Student: What is the target?

Tutor: YhbY, an RNA-binding protein involved in ribosome assembly in Gammaproteobacteria. The site spans two helices, a strand and nearby loops, including the N-terminal tail.

Student: The binder is a nanobody, and I number both chains sequentially rather than by an antibody scheme.

Target: MTATAKPLSEKQKKHLRGLAHALAPVSHLGNAGVTDAFLAELETTLAHHELIKLKVLAPDRTQRDTTIETLVERTGAIVITRIGNIAVLYRPNPGGPQLELPEN

Starting binder: QVQLVESGGGLVQAGGSLRLSCAASGYTSGIFLMGWFRQAPGKEREGVAAMYIYTGVTLYADSVKGRFTISRDKGKNTVYLQMDSLKPEDTATYYCAARQAINRYGQIVQWGQGTQVTVSS

Predicted structure:
Amino acid sequence: MTATAKPLSEKQKKHLRGLAHALAPVSHLGNAGVTDAFLAELETTLAHHELIKLKVLAPDRTQRDTTIETLVERTGAIVITRIGNIAVLYRPNPGGPQLELPEN
Amino acid sequence: QVQLVESGGGLVQAGGSLRLSCAASGYTSGIFLMGWFRQAPGKEREGVAAMYIYTGVTLYADSVKGRFTISRDKGKNTVYLQMDSLKPEDTATYYCAARQAINRYGQIVQWGQGTQVTVSS
């Protein structure tokens, strides 16, 4: 776990959006919502890939936003961008990020 | 506001054990990672052990693997560090830390005041 948590710069966010362009969604969150089983799977995926696309299915925008907020609160992932029902999530490994980011 | 309160530090002979506790209180919503850092005089603060609160997944520094165990209570608001087979090199101030998501774009790190662990030869 790093001693500081600085926000991503706009340059770093742009870099991550570029990397994410080629990604396929790794899974989707459906009718059951944010379950313990889903969180365990998401945790494994984030630890392995750090940057992922997640399809978030919800009846409307408000419920989708609430679902994304729950994911952020429980995983610490950062939302890089959203495209419709797709959320691009980034969480660097606390012992040392695998993805190389540009400097500020 | 989040408050992190450590306890359990002290003086112990090499080969001995200590158990540290850290209780989180206040506005704890969004805390997703809790753990322990340590800092010896003249050295940089280093990560020791951490746990993802909602999944129970643990992480350890190589220097403590097999000797230290992080755990939590059922309420997810108290974490423990069981430190076994202690060495003089483990002498440091141990800080509880929590990483808290404040919104979808940002996080902050909350720190305890620290507890001294001294391991004599």

Tutor: Every structure here is computed, and every verdict on binding is a prediction from the modeled interface, not a measurement. Each mutant is built on and compared with the incumbent, the best design so far.

Student: Binder Y52, in CDR2, packs on target E43, R91 and P94. What's Y52R likely to do to binding?

Tutor: It is predicted to diminish it greatly, with no reliable pose. Arginine might pair with E43, but it also brings positive charge toward R91 and removes a flat packing surface.

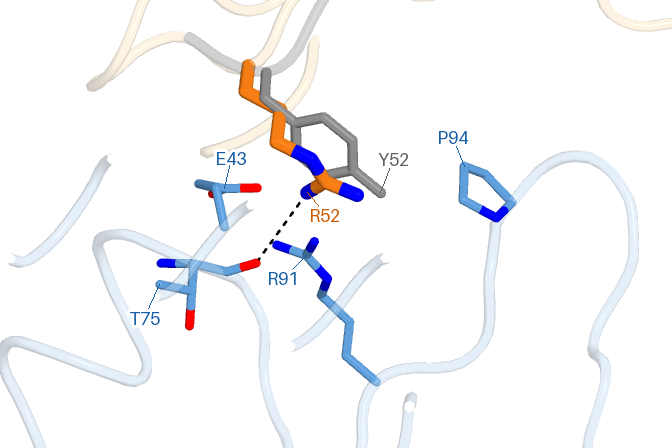
Y52R beside target E43, T75, R91 and P94, with the old side chain gray, the new one orange and target residues blue. Each close-up shows one of several predicted models, with close polar atoms joined by dashes; a bond that most other predictions lack is treated as absent in the text.

Student: In CDR3, R99 hydrogen-bonds to target T2, including its backbone. Is R99W with Y52Q worth synthesizing if my goal is higher predicted affinity?

Tutor: No, it is predicted to bind far worse, and its placement is uncertain. Glutamine may be too polar for position 52, or tryptophan too bulky for 99.

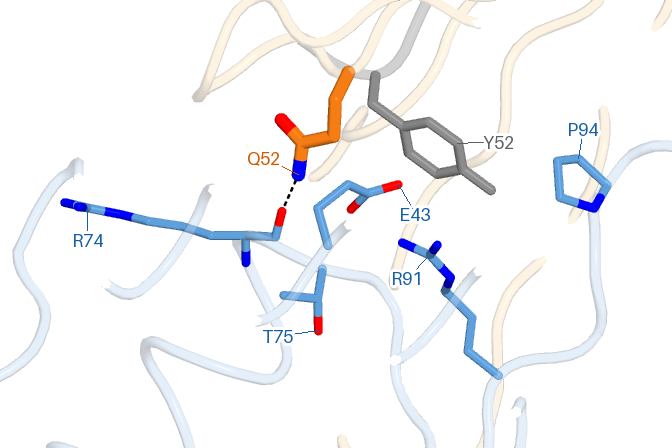
Y52Q with target E43, R74, T75, R91 and P94.

Student: F32, in CDR1, rests on target T75 and G76, while A97 in CDR3 has no steady contact. Does F32N with A97V damage the interface?

Tutor: Yes, binding is expected to suffer, and no clear pose emerges. Asparagine probably cannot cover the helix end as a ring does, though A97V may contribute.

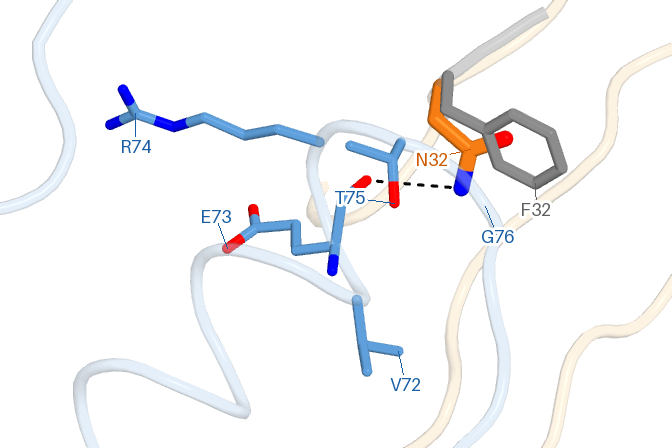
F32N near target V72 through G76.

Student: In CDR2, Y54 lies against target R74, and L59 against P94. What are Y54R and L59V likely to do?

Tutor: Likely diminish predicted binding sharply. There is no trustworthy pose, but an arginine facing R74 suggests charge repulsion.

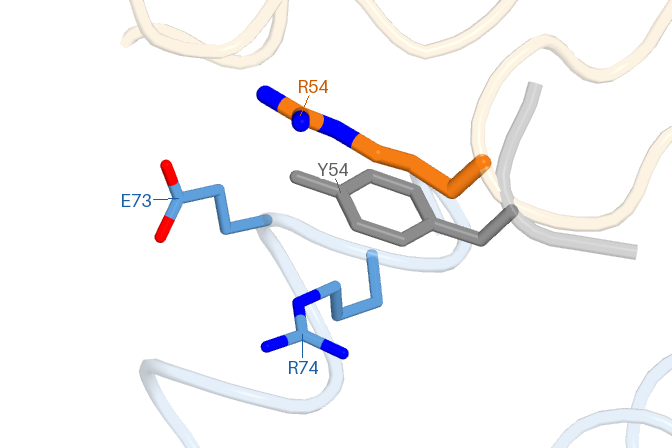
Y54R with target E73 and R74.

Student: N103, in CDR3, only grazes target V72. Is N103R with L59V worth making?

Tutor: Probably not; predicted binding looks unchanged. V59 still reaches target P94, and R103 packs on E69 and forms a salt bridge with E73. However, binder R104 loses its hold on target V72 and V79, which may cancel the gain.

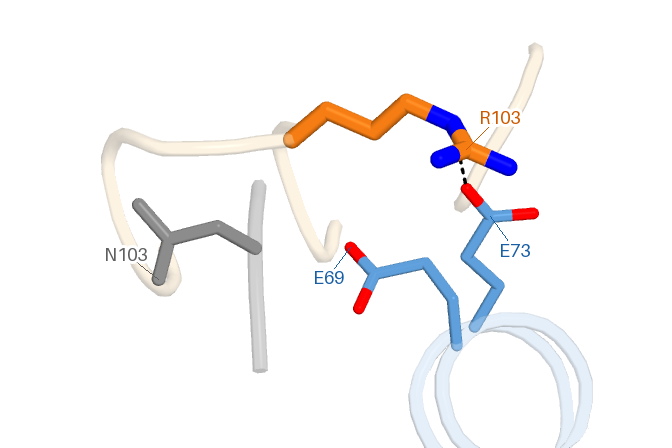
N103R with target E69 and E73.

Student: R104 forms a salt bridge with target E69, packs on V72 and V79, bonds backbone to backbone with V79, and sits near R82. R99 holds target T2. Does R99Y with R104L damage the interface?

Tutor: No, it is predicted to benefit binding, and this mutant becomes the incumbent. L104 keeps the backbone bond and packs on target I68, E69, V72 and V79. Y99 has no steady contact, while binder S29 gains a hydrogen bond to target E73. Leucine plausibly suits this greasy patch and relieves repulsion from R82, but neither edit is tested alone.

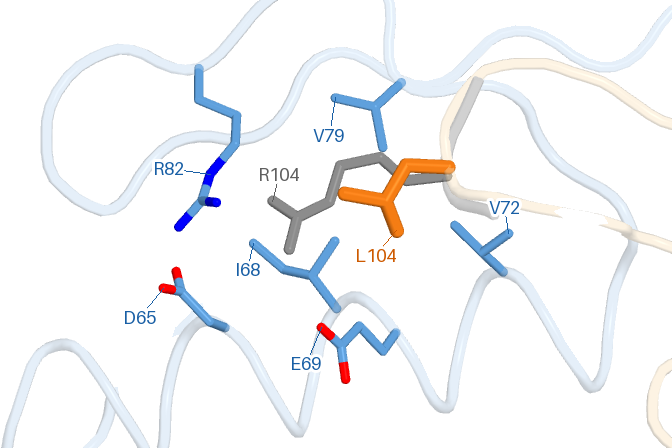
R104L among target D65, I68, E69, V72, V79 and R82.

Student: In CDR3, N103 brushes target V72 and I108 brushes A5. What are N103W and I108S likely to do?

Tutor: They are expected to diminish binding. W103 only skims target E69 and V72, and S108 skims T4 and A5. Binder R45 and W111 gain contacts with the target's tail, but Y105 leaves target V79, perhaps because CDR3 shifts.

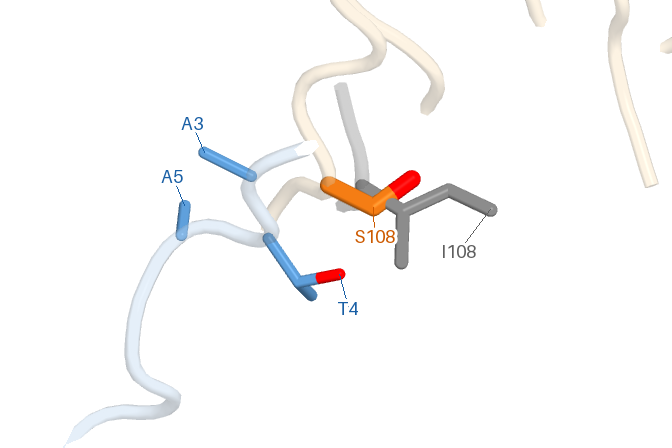
I108S beside target A3, T4 and A5.

Student: G30, in CDR1, hardly meets target E73, and F32 covers T75 and G76. Is G30S with F32I worth synthesizing?

Tutor: No, its predicted binding is far worse, with no dependable pose. Branched isoleucine may fit poorly where the ring lies, or the loop may need glycine's flexibility.

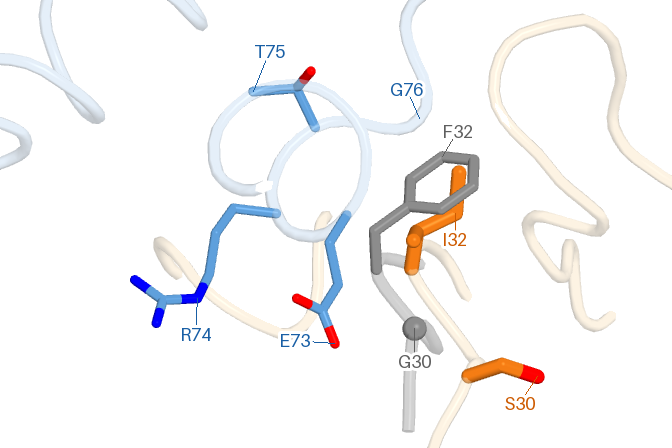
F32I and G30S near target E73 through G76.

Student: Y54 leans on target R74, and L104 covers I68, E69, V72 and V79. Does Y54N with L104S hurt?

Tutor: Yes, modeled binding suffers. N54 still packs on target R74 and adds a hydrogen bond to its backbone. S104 keeps only its packing and backbone bond with V79. Lost hydrophobic coverage is a plausible cause, though removing the tyrosine ring could also matter.

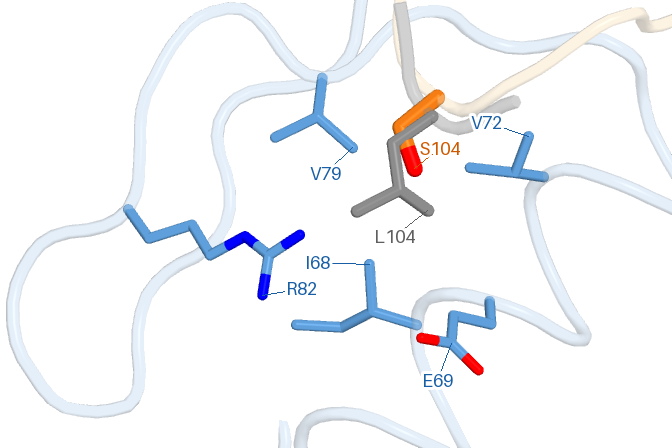
L104S with target I68, E69, V72, V79 and R82.

Student: Next to Y54 on target R74, binder T55 packs on L39 and E43. What are Y54K and T55K likely to do?

Tutor: Likely diminish predicted binding greatly; the pose is unresolved. Despite acidic target residues nearby, one lysine would face positive R74 and the other hydrophobic L39, which could explain it.

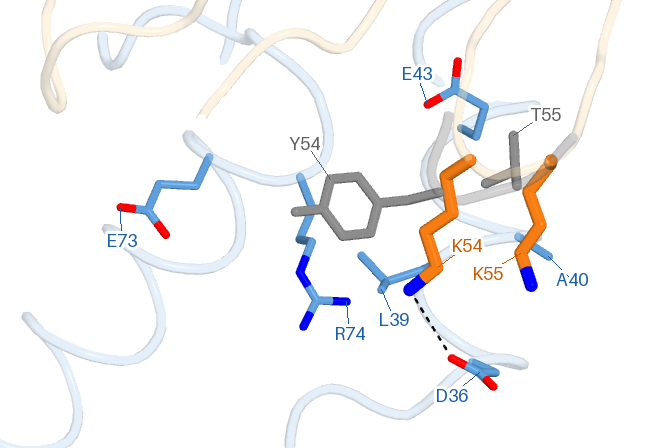
T55K and Y54K near target D36, L39, A40, E43, E73 and R74.

Student: In the incumbent, Y52 packs on target E43 and R91 and hydrogen-bonds to R91. Is Y52M worth making?

Tutor: Probably not; predicted binding is about the same. M52 retains only E43, so the ring and its hydrogen bond seem dispensable if a sizable nonpolar side chain replaces them.

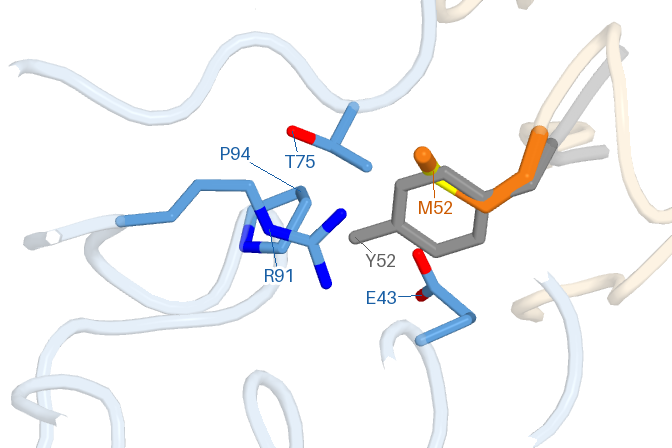
Y52M with target E43, T75, R91 and P94.

Student: Does T55V, at the contact with target L39 and E43, damage the interface?

Tutor: No, binding is expected to hold, though the incumbent stays. Valine keeps both contacts and adds target A40. Its shape resembles threonine's, suggesting that shape matters more here than the hydroxyl.

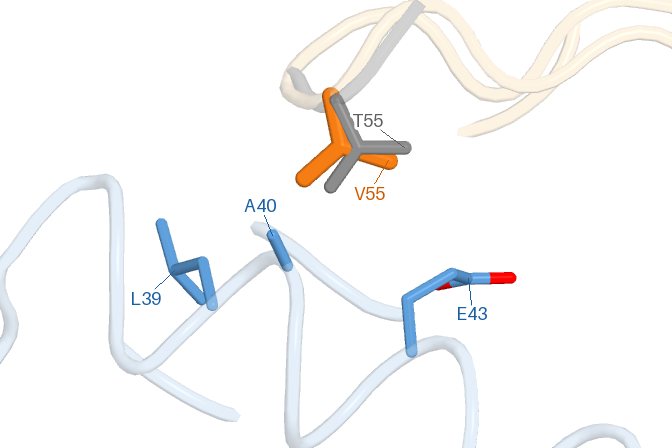
T55V against target L39, A40 and E43.

Student: V109, in CDR3, lightly touches target A3 and T4, and Y52 meets E43 and R91. What are Y52F and V109I likely to do?

Tutor: They are predicted to enhance binding, making this the incumbent. F52 gives up the hydrogen bond but packs on target E43, R91 and P94. I109 packs on A3, T4 and A5, and binder F32 gains target R74. Both edits may improve nonpolar fit, and the credit cannot be divided.

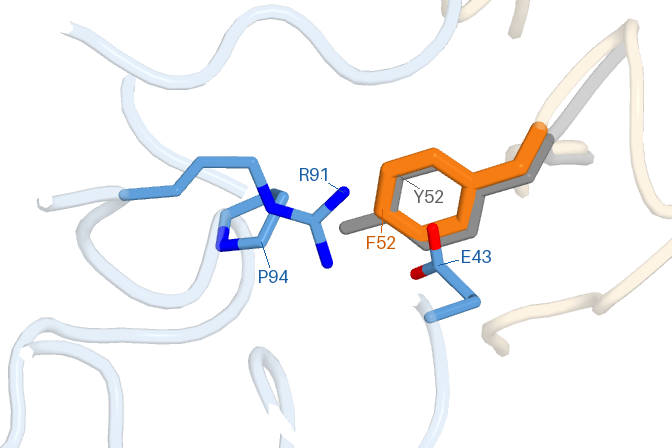
Y52F with target E43, R91 and P94.

Student: Y99 now hydrogen-bonds to the backbone of target T2. Is Y99F worth synthesizing?

Tutor: No, it is predicted to bind worse. F99 has no steady contact, binder F37 loses target A3, and I109 loses A3 and A5. Only a hydroxyl is removed, so its bond probably steadies the tail against the binder.

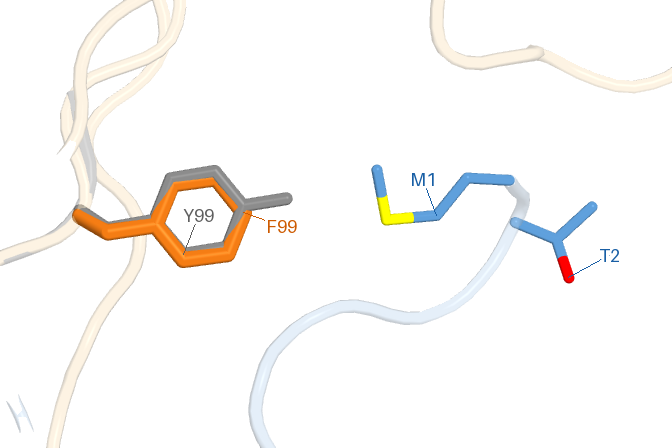
Y99F beside target M1 and T2.

Student: F32 spans target R74, T75 and G76. Does F32L damage the interface?

Tutor: Yes, binding is expected to suffer badly, and no convincing pose remains. This lone edit suggests hydrophobicity is not enough. With no side chain, G76 leaves the target's backbone exposed, which probably suits a flat ring, consistent with the mutants carrying asparagine or isoleucine at binder 32.

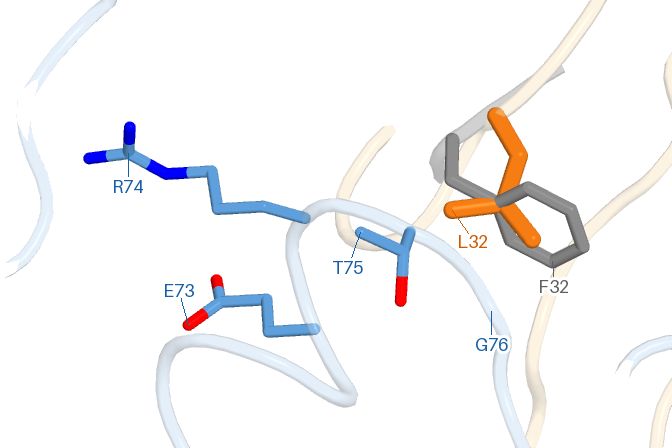
F32L near target E73 through G76.

Student: I31, in CDR1, grazes target E73, and Q107, in CDR3, hydrogen-bonds to the backbone of G76. What are I31R and Q107L likely to do?

Tutor: Likely diminish predicted binding steeply, leaving the pose in doubt. Leucine cannot make that hydrogen bond and might bury an unpaired backbone group, but the arginine could also be responsible.

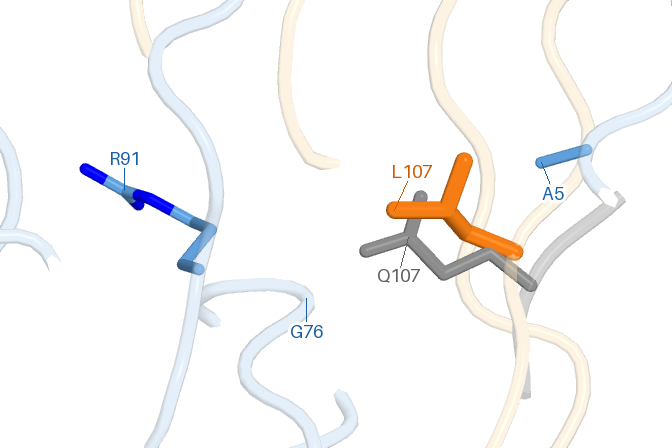
Q107L with target A5, G76 and R91.

Student: G106, in CDR3, has just a faint contact with target I78. Is G106N worth making?

Tutor: Yes, likely worth it: predicted binding improves, and it becomes the incumbent. N106 merely brushes target P7 and I78, so contacts don't explain the gain. It might steady the loop.

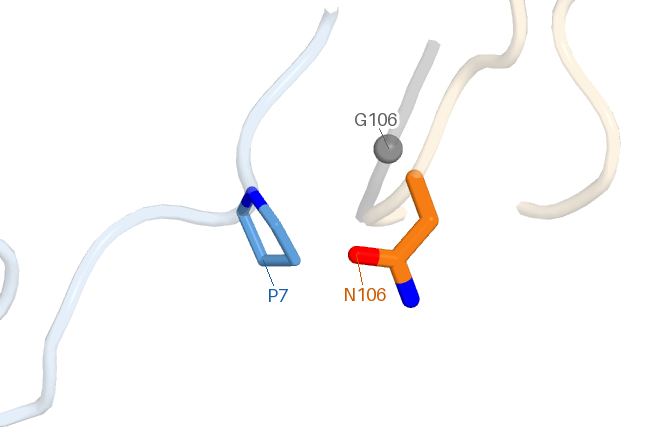
G106N near target P7.

Student: F52 packs on target E43, R91 and P94, and T55 on L39 and E43. Does F52Y with T55S hurt?

Tutor: Yes, modeled binding suffers. Y52 loses target P94, and S55 loses L39. Binder F37 also leaves the target's tail, although I108 and W111 gain contacts there. Reduced nonpolar packing is a plausible cause, with neither edit isolated.

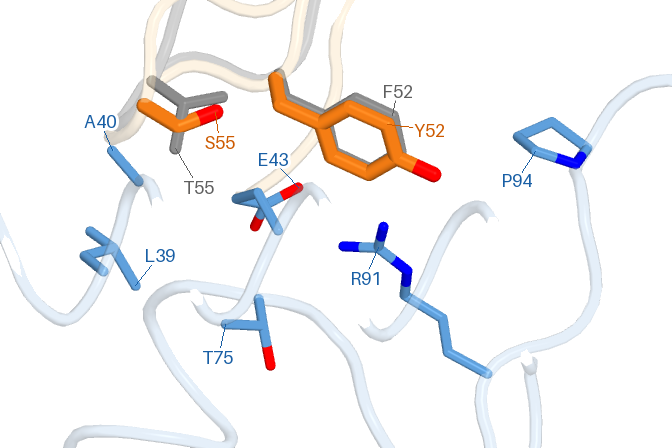
F52Y and T55S among target L39, A40, E43, T75, R91 and P94.

Student: F32 covers target R74 through G76, and Y99 bonds to the T2 backbone. What are F32L and Y99A likely to do?

Tutor: They are expected to diminish binding greatly, without a credible pose. F32L alone has a similar predicted effect, so the added cost of Y99A is unclear.

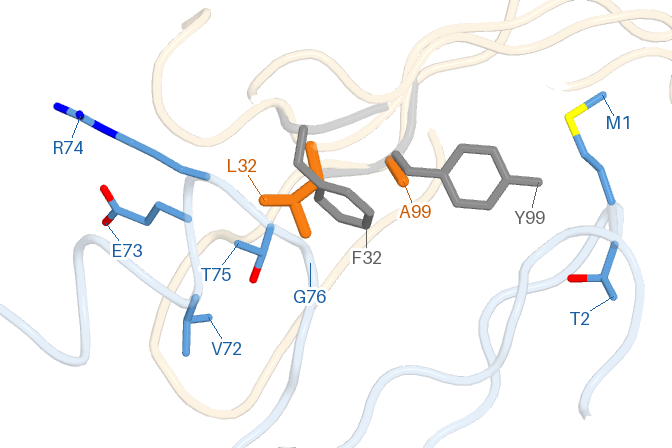
F32L and Y99A laid onto the earlier design's pose, with target M1, T2 and V72 through G76.

Student: Which design is best overall?

Tutor: The one carrying Y52F, R99Y, R104L, G106N and V109I. It has a confidently modeled interface and is predicted to bind far better than the start.

Final binder: QVQLVESGGGLVQAGGSLRLSCAASGYTSGIFLMGWFRQAPGKEREGVAAMFIYTGVTLYADSVKGRFTISRDKGKNTVYLQMDSLKPEDTATYYCAAYQAINLYNQIIQWGQGTQVTVSS

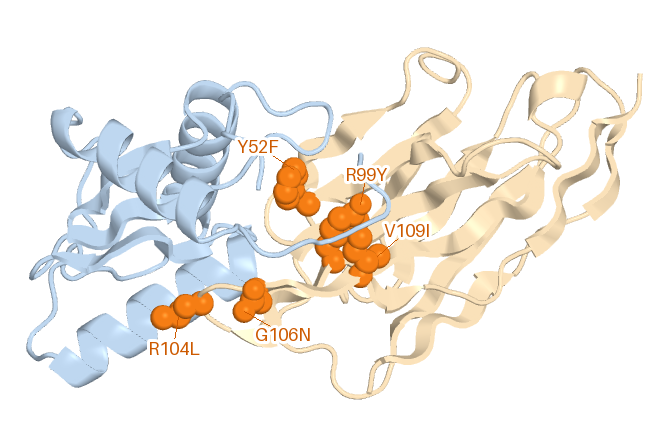
The final complex, target pale blue and binder pale orange, with side chains that differ from the start as orange spheres.

Student: So what does this target want from a binder?

Tutor: The predictions favor nonpolar packing secured by hydrogen bonds to the target's backbone. The clearest preferences are phenylalanine at binder 32, over target R74 to G76, and tyrosine at 99, whose hydroxyl holds T2. Asparagine is favored over glycine at 106, for uncertain reasons.

Position 52 appears to need a sizable, largely nonpolar side chain, and 55 accepts threonine or valine against target L39. Paired edits support phenylalanine at 52, leucine at 104 on the patch around target V72 and V79, and isoleucine at 109 along the tail. They also argue for keeping Y54 and Q107.

The predictions disfavor replacing the ring at 32, dropping the hydroxyl at 99 and putting arginine at 52. Less certainly, they warn against positive charge at 54 and 55, and against shrinking 55 or 104 to serine.